# Designing a minibinder against Idiomarina plastocyanin

The target is plastocyanin from Idiomarina, possibly one domain of the full protein. Its binding site combines strands and loops bearing aromatic side chains with an arginine-rich helix near the C-terminus.

Target sequence: MKRFFVGVFFMVSAVQNVVADTVRVEVVAADGQPLVNAALLIEREKPSVKVPGQSAVVDQVDKQFTPTVSAVEPGTDVVFPNSDNIRHHVYSFSAAKNFELKLYSDKEKPSVNFDKAGIVTLGCNIHDQMVAYVLVSDEYDVAVTNEQGIAELNLEEREPPAEIKVWHYWMGDELSKAQSVQLTSDSGKLTAQVQVSPPVQKDKEPSRLEQRFNRRGN

Starting minibinder, 63 residues: MEEELEALAEALIERGGTDDEWDALYNLVDAAPVSPGFRVYFERALYELSGSERVRRRLKARN

Computed backbone of the complex, before any changes:
């Protein structure tokens, strides 16, 4: 009955646009806190198909990459705008993609094609705290958790799996470090608890090495 | 661990490290339980500051 009113009331078109097979999963760390930027990995039933012209954006805002974790299909072009008022480098030595974008300003929008599956760790020349990750996935459909630790899975008509594989950069920079965890249901709410904790943080001044490197870049 | 790796790199820069010394430092960071952010930063430092063609080739061969 409510379904009929929603379907007939055309202002309820926004409700009708909700994909019925979208499943929300809350991801929590070992301490029970929301785990932001976690990648949930769902094995594909069909092989990945490269889509020509597919693109994604990893921006640099307030001396941070945004977003911190991106999941893309193999063959995706990733555009690296610079929304800061300083020049940036972007570099990676990851096996999936080794590259460098030398100093560029907000007037340039360089792009890099990510054609090999794996985790690509991005760094910047400012300091070791400016890091992002591009997960190039050919085996998995990937959903990344938001600021509330919630990811939306597009399972189409499949049932949620009993176990789900989760990767987070606190585990390391390799997909083999991902954990398989039970997906538990309580009152229709799906939760995955991952055995990971924040690394110990210390007060950070630029190291002598980092200062030497930045001096060269200037 | 991270501070120790940085100190080793700085020492090699100051006295001029050999290819073998730089290669050993590459192996240390590769095996070390450091954060991914520190690893990519340190690998760039090795690439730019070591002067070791062997280490530069190892870093590039990951593609």
């Amino acid at each position: 009955m409510k379904r009929f009113f929603v379907g007939v009331f055309f202002m309820v078109s926004a409700v009708q646009n909700v994909v019925a097979d979208t499943v929300r999963v809350e991801v929590v760390a070992a301490d029970g806190q929301p785990l932001v930027n976690a990648a949930l990995l769902i094995e594909r039933e069909k092989p990945s198909v490269k889509v020509p012209g597919q693109s994604a954006v990893v921006d640099q805002v307030d001396k941070q990459f945004t977003p911190t974790v991106s999941a893309v299909e193999p063959g995706t072009d990733v555009v690296f705008p610079n929304s800061d008022n300083i020049r940036h480098h972007v570099y990676s030595f990851s096996a999936a993609k080794n590259f460098e974008l030398k100093l560029y300003s907000d007037k340039e929008k360089p792009s890099v094609n990510f054609d090999k599956a794996g985790i690509v760790t991005l760094g910047c020349n400012i300091h070791d705290q400016m890091v992002a990750y591009v997960l190039v996935s050919d085996e998995y459909d990937v959903a990344v958790t938001n600021e509330q630790g919630i990811a939306e899975l597009n399972l189409e008509e499949r049932e949620p799996p009993a176990e789900i594989k989760v990767w987070h950069y606190w585990m390391g920079d390799e997909l083999s470090k991902a954990q398989s965890v039970q997906l538990t249901s309580d009152s229709g709410k799906l939760t995955a608890q991952v055995q990971v904790s924040p690394p110990v943080q210390k007060d950070k001044e630029p190291s002598r090495l980092e200062q030497r490197f930045n001096r060269r870049g200037n | 661990m991270e501070e120790e790796l940085e100190a080793l790199a700085e020492a090699l820069i100051e006295r001029g490290g050999t290819d073998d010394e730089w290669d050993a430092l590459y192996n240390l960071v590769d095996a070390a339980p450091v954060s991914p952010g520190f690893r990519v930063y340190f690998e760039r430092a090795l690439y730019e500051l070591s002067g070791s063609e062997r280490v530069r080739r190892r870093l590039k061969a990951r593609n």

Binder helix 3 lies across target H89, Y91 and F93 and reaches L209 and F213 on the target helix. Binder helix 1 runs past target R212, while helix 4 and the tail approach target F93 and N98. Each trial mutates the incumbent, the best design so far. All structures and binding effects here are computed, not measured.

## The central helix and its surroundings

What happens when the starting design receives E10D/E14D/V40L? Predicted affinity is about the same, so the start remains the incumbent. Binder D10 keeps the salt bridge to target R212 and adds contacts with R208 and L209, while binder D14 also pairs with R212. Binder L40 keeps target T121 but trades Y91 for S92, F93 and L122. Elsewhere, binder R44 loses target H89, and binder E48 no longer sits near the like charge of target E100. Gains and losses may cancel.

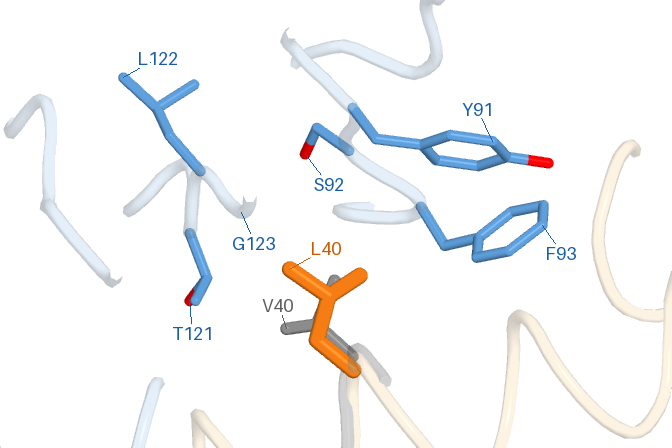
V40L, with the old side chain in gray, the new one in orange, and target Y91, F93, T121 and their neighbors in blue. The close-ups each come from a single predicted structure, whose polar contacts are dashed; only those that persist from model to model count as bonds in the text.

How does F38H fare on helix 3? The variant is less likely to bind, by the model, and is set aside. Binder F38 only grazes target D128, and the variant has no reliable placement, so the contacts do not explain the loss. The phenyl ring may help support the binder's own fold.

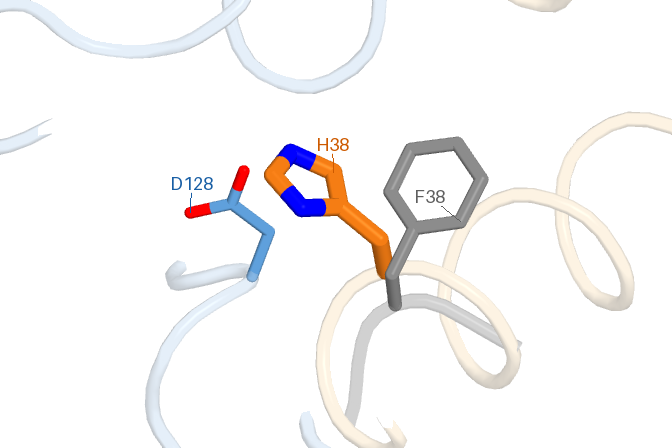
F38H beside target D128.

What does A45M do to the same helix? Predicted affinity is lower, and alanine stays. Binder A45 rests against target L209, whereas the methionine variant cannot be positioned with confidence. A plausible reading is that the gap between the helices has room for only a small side chain.

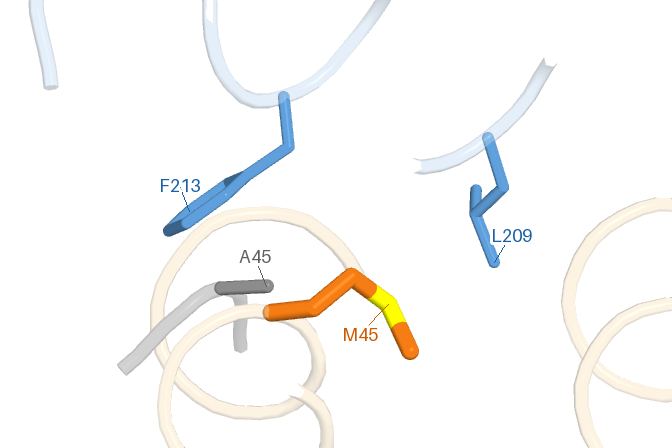
A45M with target L209 and F213.

What is the effect of E2I/F38R/E48R? By the model, binding becomes less likely, so none of these is kept. Binder E2 and E48 sit near like charges, target D128 and E100 respectively, and replacing them could relieve repulsion. But E48 also lies against target F213, and the binder loses its F38 ring again. The resulting complex is uncertain, and no single mutation can be blamed.

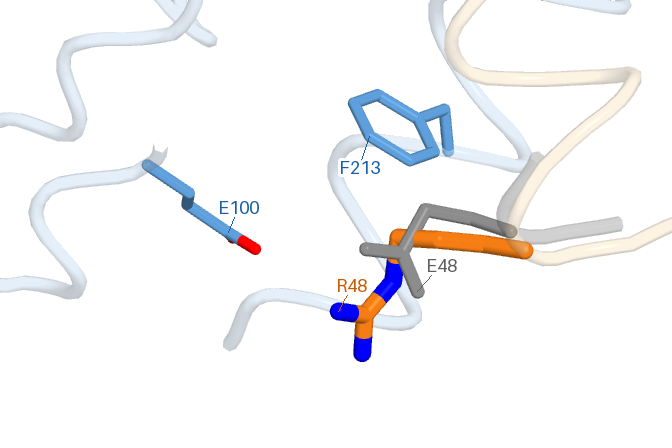
E48R laid onto the earlier design's pose, with target E100 and F213.

## The edges of the interface

How does the binder's tail respond to R62Y? The variant has lower predicted affinity and is dropped. Binder R62 hydrogen-bonds to the backbone of target F93, and no dependable pose emerges with tyrosine. Arginine carries its hydrogen-bond donors on a long, flexible arm, a reach that a rigid ring may not reproduce.

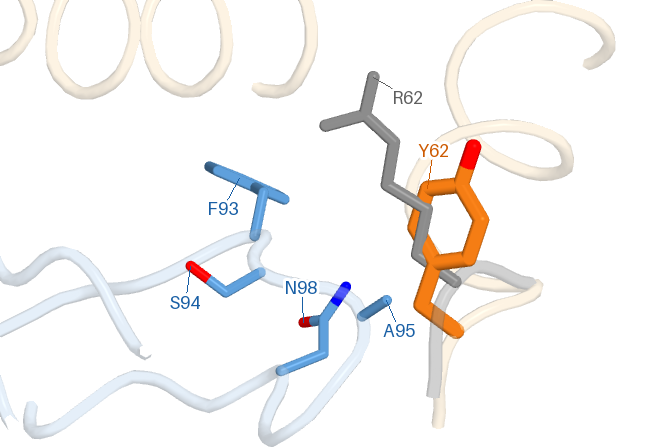
R62Y placed on the earlier design's pose, near target F93, S94, A95 and N98.

What about E14N on helix 1? This design is less likely to bind, by the model, and the incumbent stands. Binder E14 makes only marginal contact with target R212, and the variant's placement is unresolved. Losing a negative charge near the target's arginines could matter even without close contact, though this is an inference.

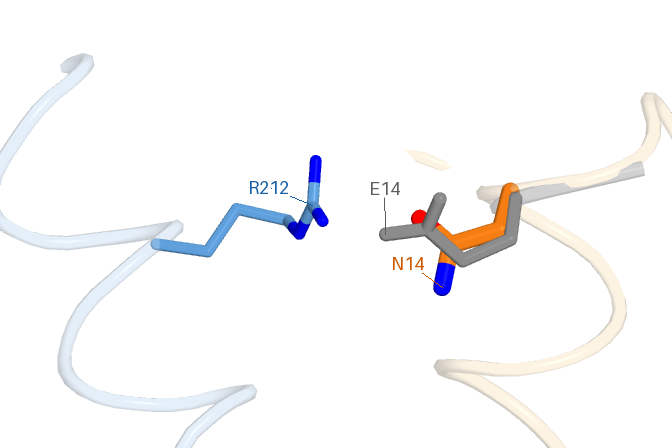
E14N overlaid on the earlier design's pose, beside target R212.

## The aromatic patch and the target helix

What follows from R44F, in the middle of helix 3? Predicted affinity is higher, and this variant becomes the incumbent. Binder R44 hydrogen-bonds to target H89 and lies against H89, Y91 and F213. F44 gives up the hydrogen bond, keeps those neighbors and adds target F93. A site lined with rings probably suits another ring better than a charge, which is costly to remove from water. Binder E48 also gains a salt bridge to target R216.

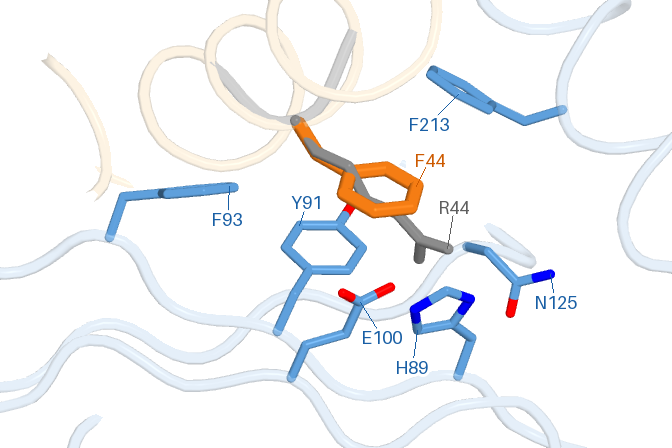
R44F among target H89, Y91, F93 and F213.

With F44 in place, what does L49F bring? Predicted affinity is essentially unchanged, so leucine stays. Binder L49 already touches target R212, F213 and R216. The ring extends that reach to L209, but binder E48 loses its contact with target F213. The extra bulk seems to redistribute packing without improving it.

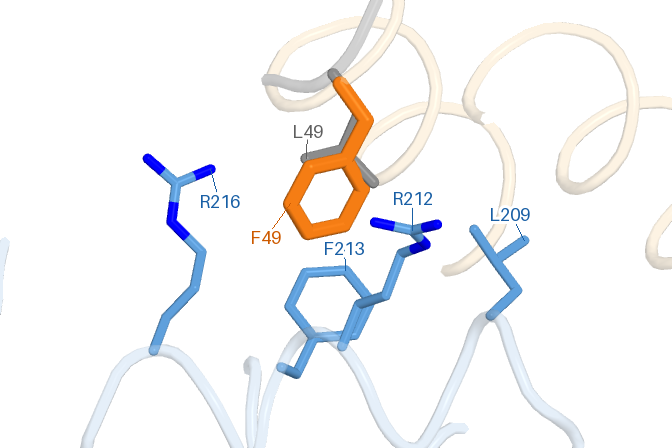
L49F with target L209, R212, F213 and R216.

How does E10D behave on its own? The variant is about as likely to bind, by the model, and is not adopted. In this incumbent, binder E10 forms salt bridges with target R208 and R212, and the shorter aspartate preserves them. It loses packing against R212 and a hydrogen bond to the target L209 backbone, while binder E6 gains packing against target S207. Charge appears to matter more than length here.

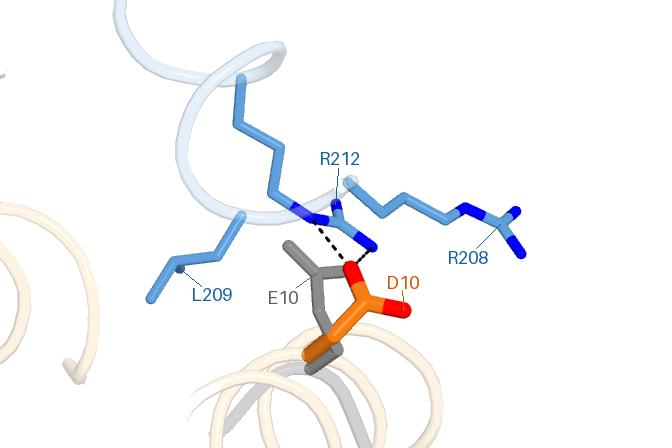
E10D with target R208, L209 and R212.

## The target's loops and helix

What does R39M change? Predicted affinity falls, and arginine is retained. Binder R39 forms a salt bridge with target D173 in the starting design, although it only brushes that residue in the incumbent. Methionine makes no consistent contact with the target. Lost charge attraction is a reasonable explanation, but so faint a contact cannot establish it.

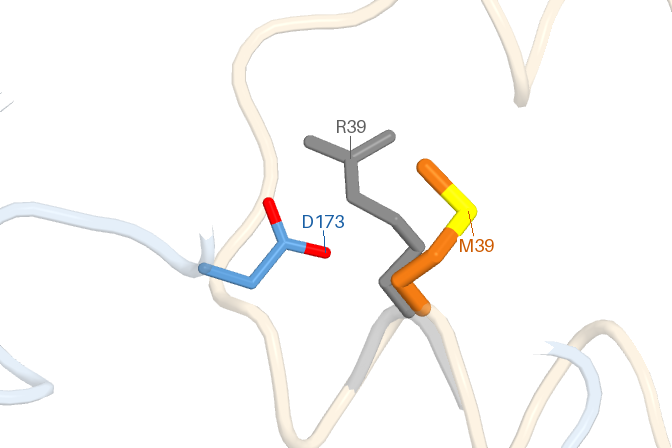
R39M beside target D173.

On helix 4, how does L59V fare? Predicted affinity is far lower, and the mutation is rejected. Binder L59 sits against target F93, and its backbone hydrogen-bonds to target N98. With valine, the model finds no convincing arrangement of the complex. Valine is shorter and branches closer to the backbone, so it may fit poorly against the ring.

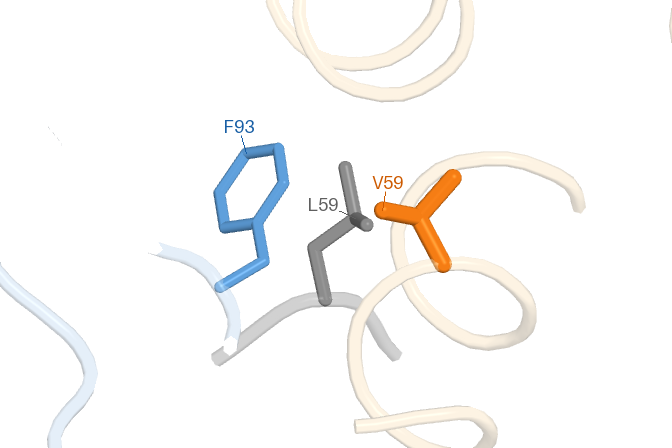
L59V beside target F93.

Back on helix 3, what comes of A45S? By the model, the likelihood of binding hardly moves, and the incumbent holds. Binder A45 now touches target L209 and F213, while serine retains only F213. Binder L49 also loses contact with target R216. Set beside the earlier methionine result, this suggests that position 45 tolerates a little polarity more readily than bulk.

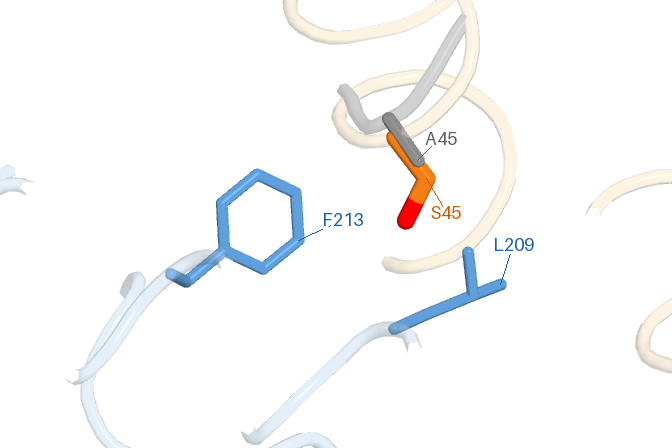
A45S with target L209 and F213.

What happens with L59I, which keeps the side chain's size? The design is far less likely to bind, by the model, so leucine remains. Its contacts with target F93 and N98 give way to a complex too uncertain to interpret. Size alone therefore cannot explain position 59. Isoleucine and valine both branch at the beta carbon, which may disturb the binder's helix or its fit against F93.

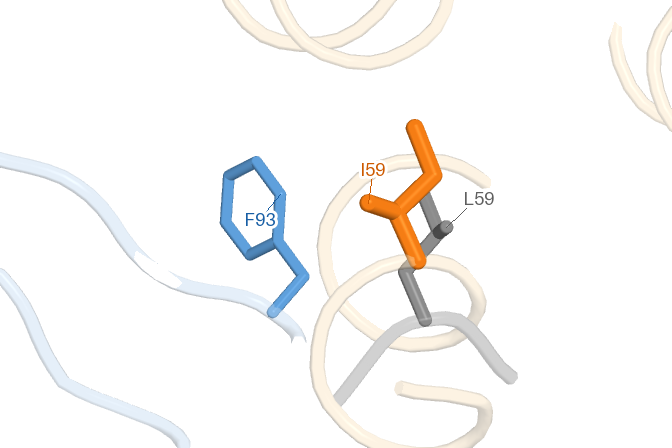
L59I beside target F93.

How does A9L/L49H/L59F compare? Its predicted affinity is much lower, and it is discarded. Binder A9 touches target L209, L49 lies along target R212, F213 and R216, and L59 meets target F93. The variant has no trustworthy pose. Crowding at position 9, polarity at 49 or altered shape at 59 could each contribute, and this trial cannot separate them.

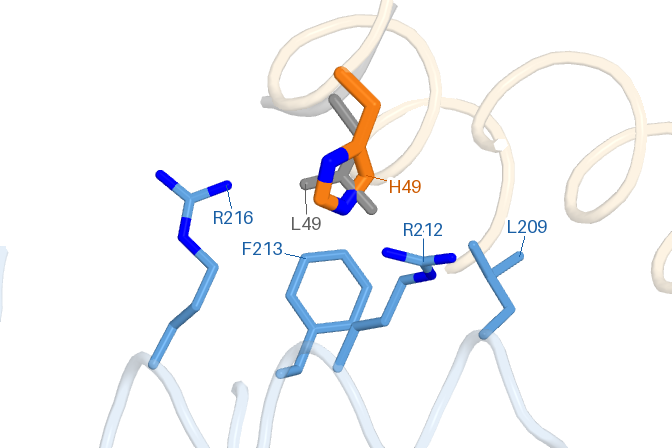
L49H laid onto the earlier design's pose, with target L209, R212, F213 and R216.

## The face of helix 3

What is the result of E43Y? Predicted affinity is far higher, and the new incumbent carries E43Y/R44F. Both glutamate and tyrosine contact target F93, but a ring offers that nonpolar side chain a broader surface without a charge, which may explain the gain. Elsewhere, binder R62 regains its hydrogen bond to the F93 backbone. The gain comes despite binder E6 nearing the like charge of target D128, and binder E48 and L49 losing contact with target F213 and R216, respectively.

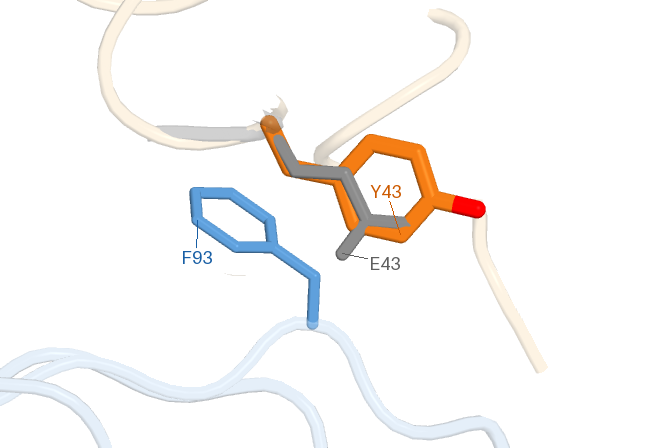
E43Y beside target F93.

What does E6I/I13E/Y41T do to this incumbent? The variant is much less likely to bind, by the model, and goes no further. Binder Y41 lies against target D128, E210 and F213 and hydrogen-bonds to S207 and the E210 backbone, whereas threonine scarcely reaches the target. Binder I6 touches target R208 and L209 but lacks E6's hydrogen bond to S207. Binder E13 replaces packing on target R212 with a salt bridge. Nearby contacts also shift, including loss of the salt bridge between binder E14 and target R208. The missing ring is a plausible cause, though it is not isolated.

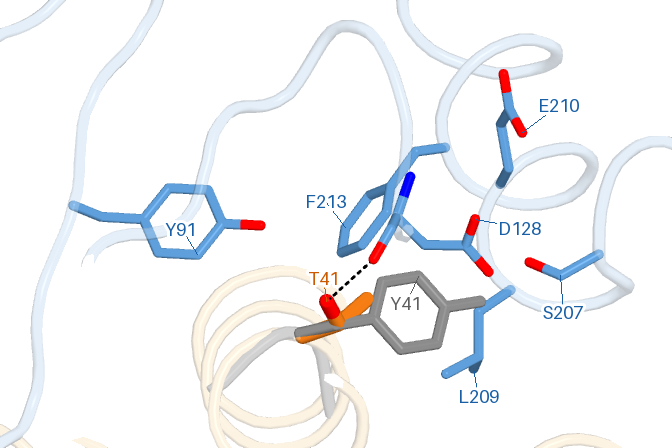
Y41T among target Y91, D128, S207, L209, E210 and F213.

How does V40N/F42M/A61H turn out? By the model, it is more likely to bind, and all three mutations pass into the incumbent. Binder N40 keeps valine's contacts with target Y91 and T121 and adds hydrogen bonds to the backbone of F93 and T121. Binder M42 meets target L209 as phenylalanine does. Binder A61 skims target N98, while H61 has no lasting target contact. Binder E48 recovers target F213, and binder E10 loses its hydrogen bond to target L209. An amide satisfying backbone groups is an attractive explanation, but the credit belongs to the set.

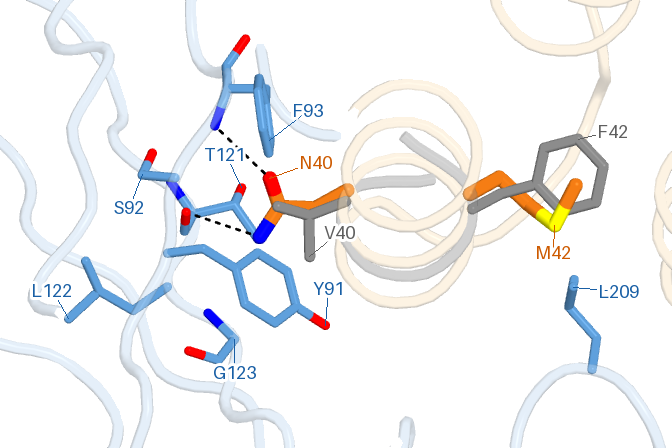
V40N and F42M with target Y91, F93, T121 and L209.

What happens when Y41F removes the tyrosine hydroxyl? Predicted affinity stays about level, and tyrosine is kept. Binder F41 loses the hydrogen bond to the target E210 backbone but still contacts D128, E210 and F213, and adds L209. Binder E10 also gains packing and a hydrogen bond with target L209. The ring seems to matter more than its hydroxyl.

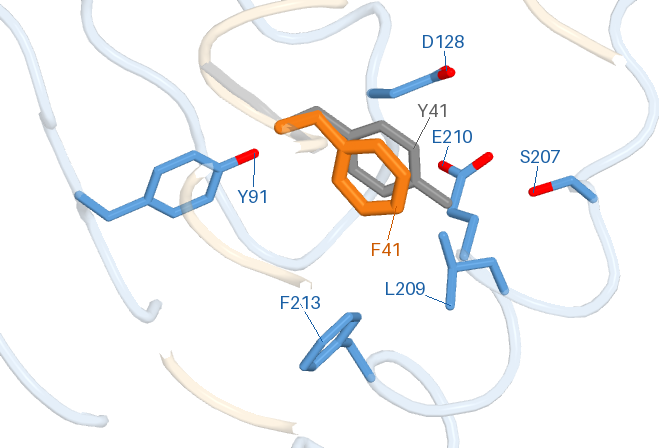
Y41F among target Y91, D128, S207, L209, E210 and F213.

## The whole interface

The best design carries V40N/F42M/E43Y/R44F/A61H. Its predicted affinity is far higher than that of the start, and its interface is modelled with confidence.

Final sequence: MEEELEALAEALIERGGTDDEWDALYNLVDAAPVSPGFRNYMYFALYELSGSERVRRRLKHRN

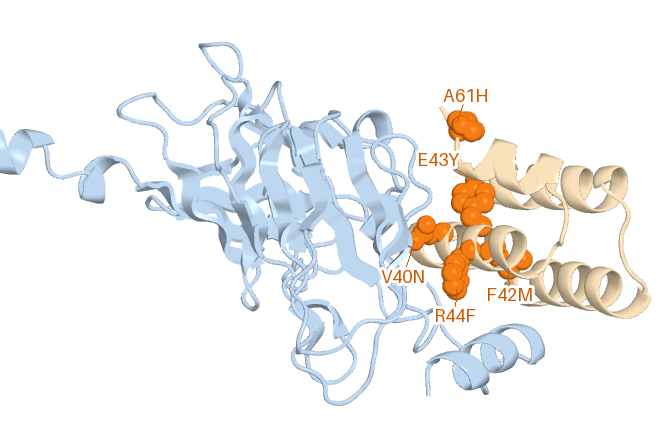
The final complex, with the target in pale blue, the binder in pale orange and the side chains of V40N/F42M/E43Y/R44F/A61H as orange spheres.

The predictions favor a binder whose central helix presents rings to the target's aromatic patch. The clearest evidence is for tyrosine at binder position 43, against target F93, and phenylalanine at 44, among target H89, Y91, F93 and F213. Either ring serves at binder position 41. Asparagine at 40 reaches the target backbone and is favored in combination with binder M42 and H61.

Around this core, the predictions favor a small side chain at binder position 45, leucine or phenylalanine at 49, and specifically leucine at 59. At the edges, they favor acidic residues at binder positions 10 and 14, facing target R208 and R212, and arginines at 39 and 62, near target D173 and the F93 backbone. They argue against bulk at 45, beta branching at 59, removing the charge at 14, 39 or 62, and polar replacements for binder F38, even though that ring hardly meets the target.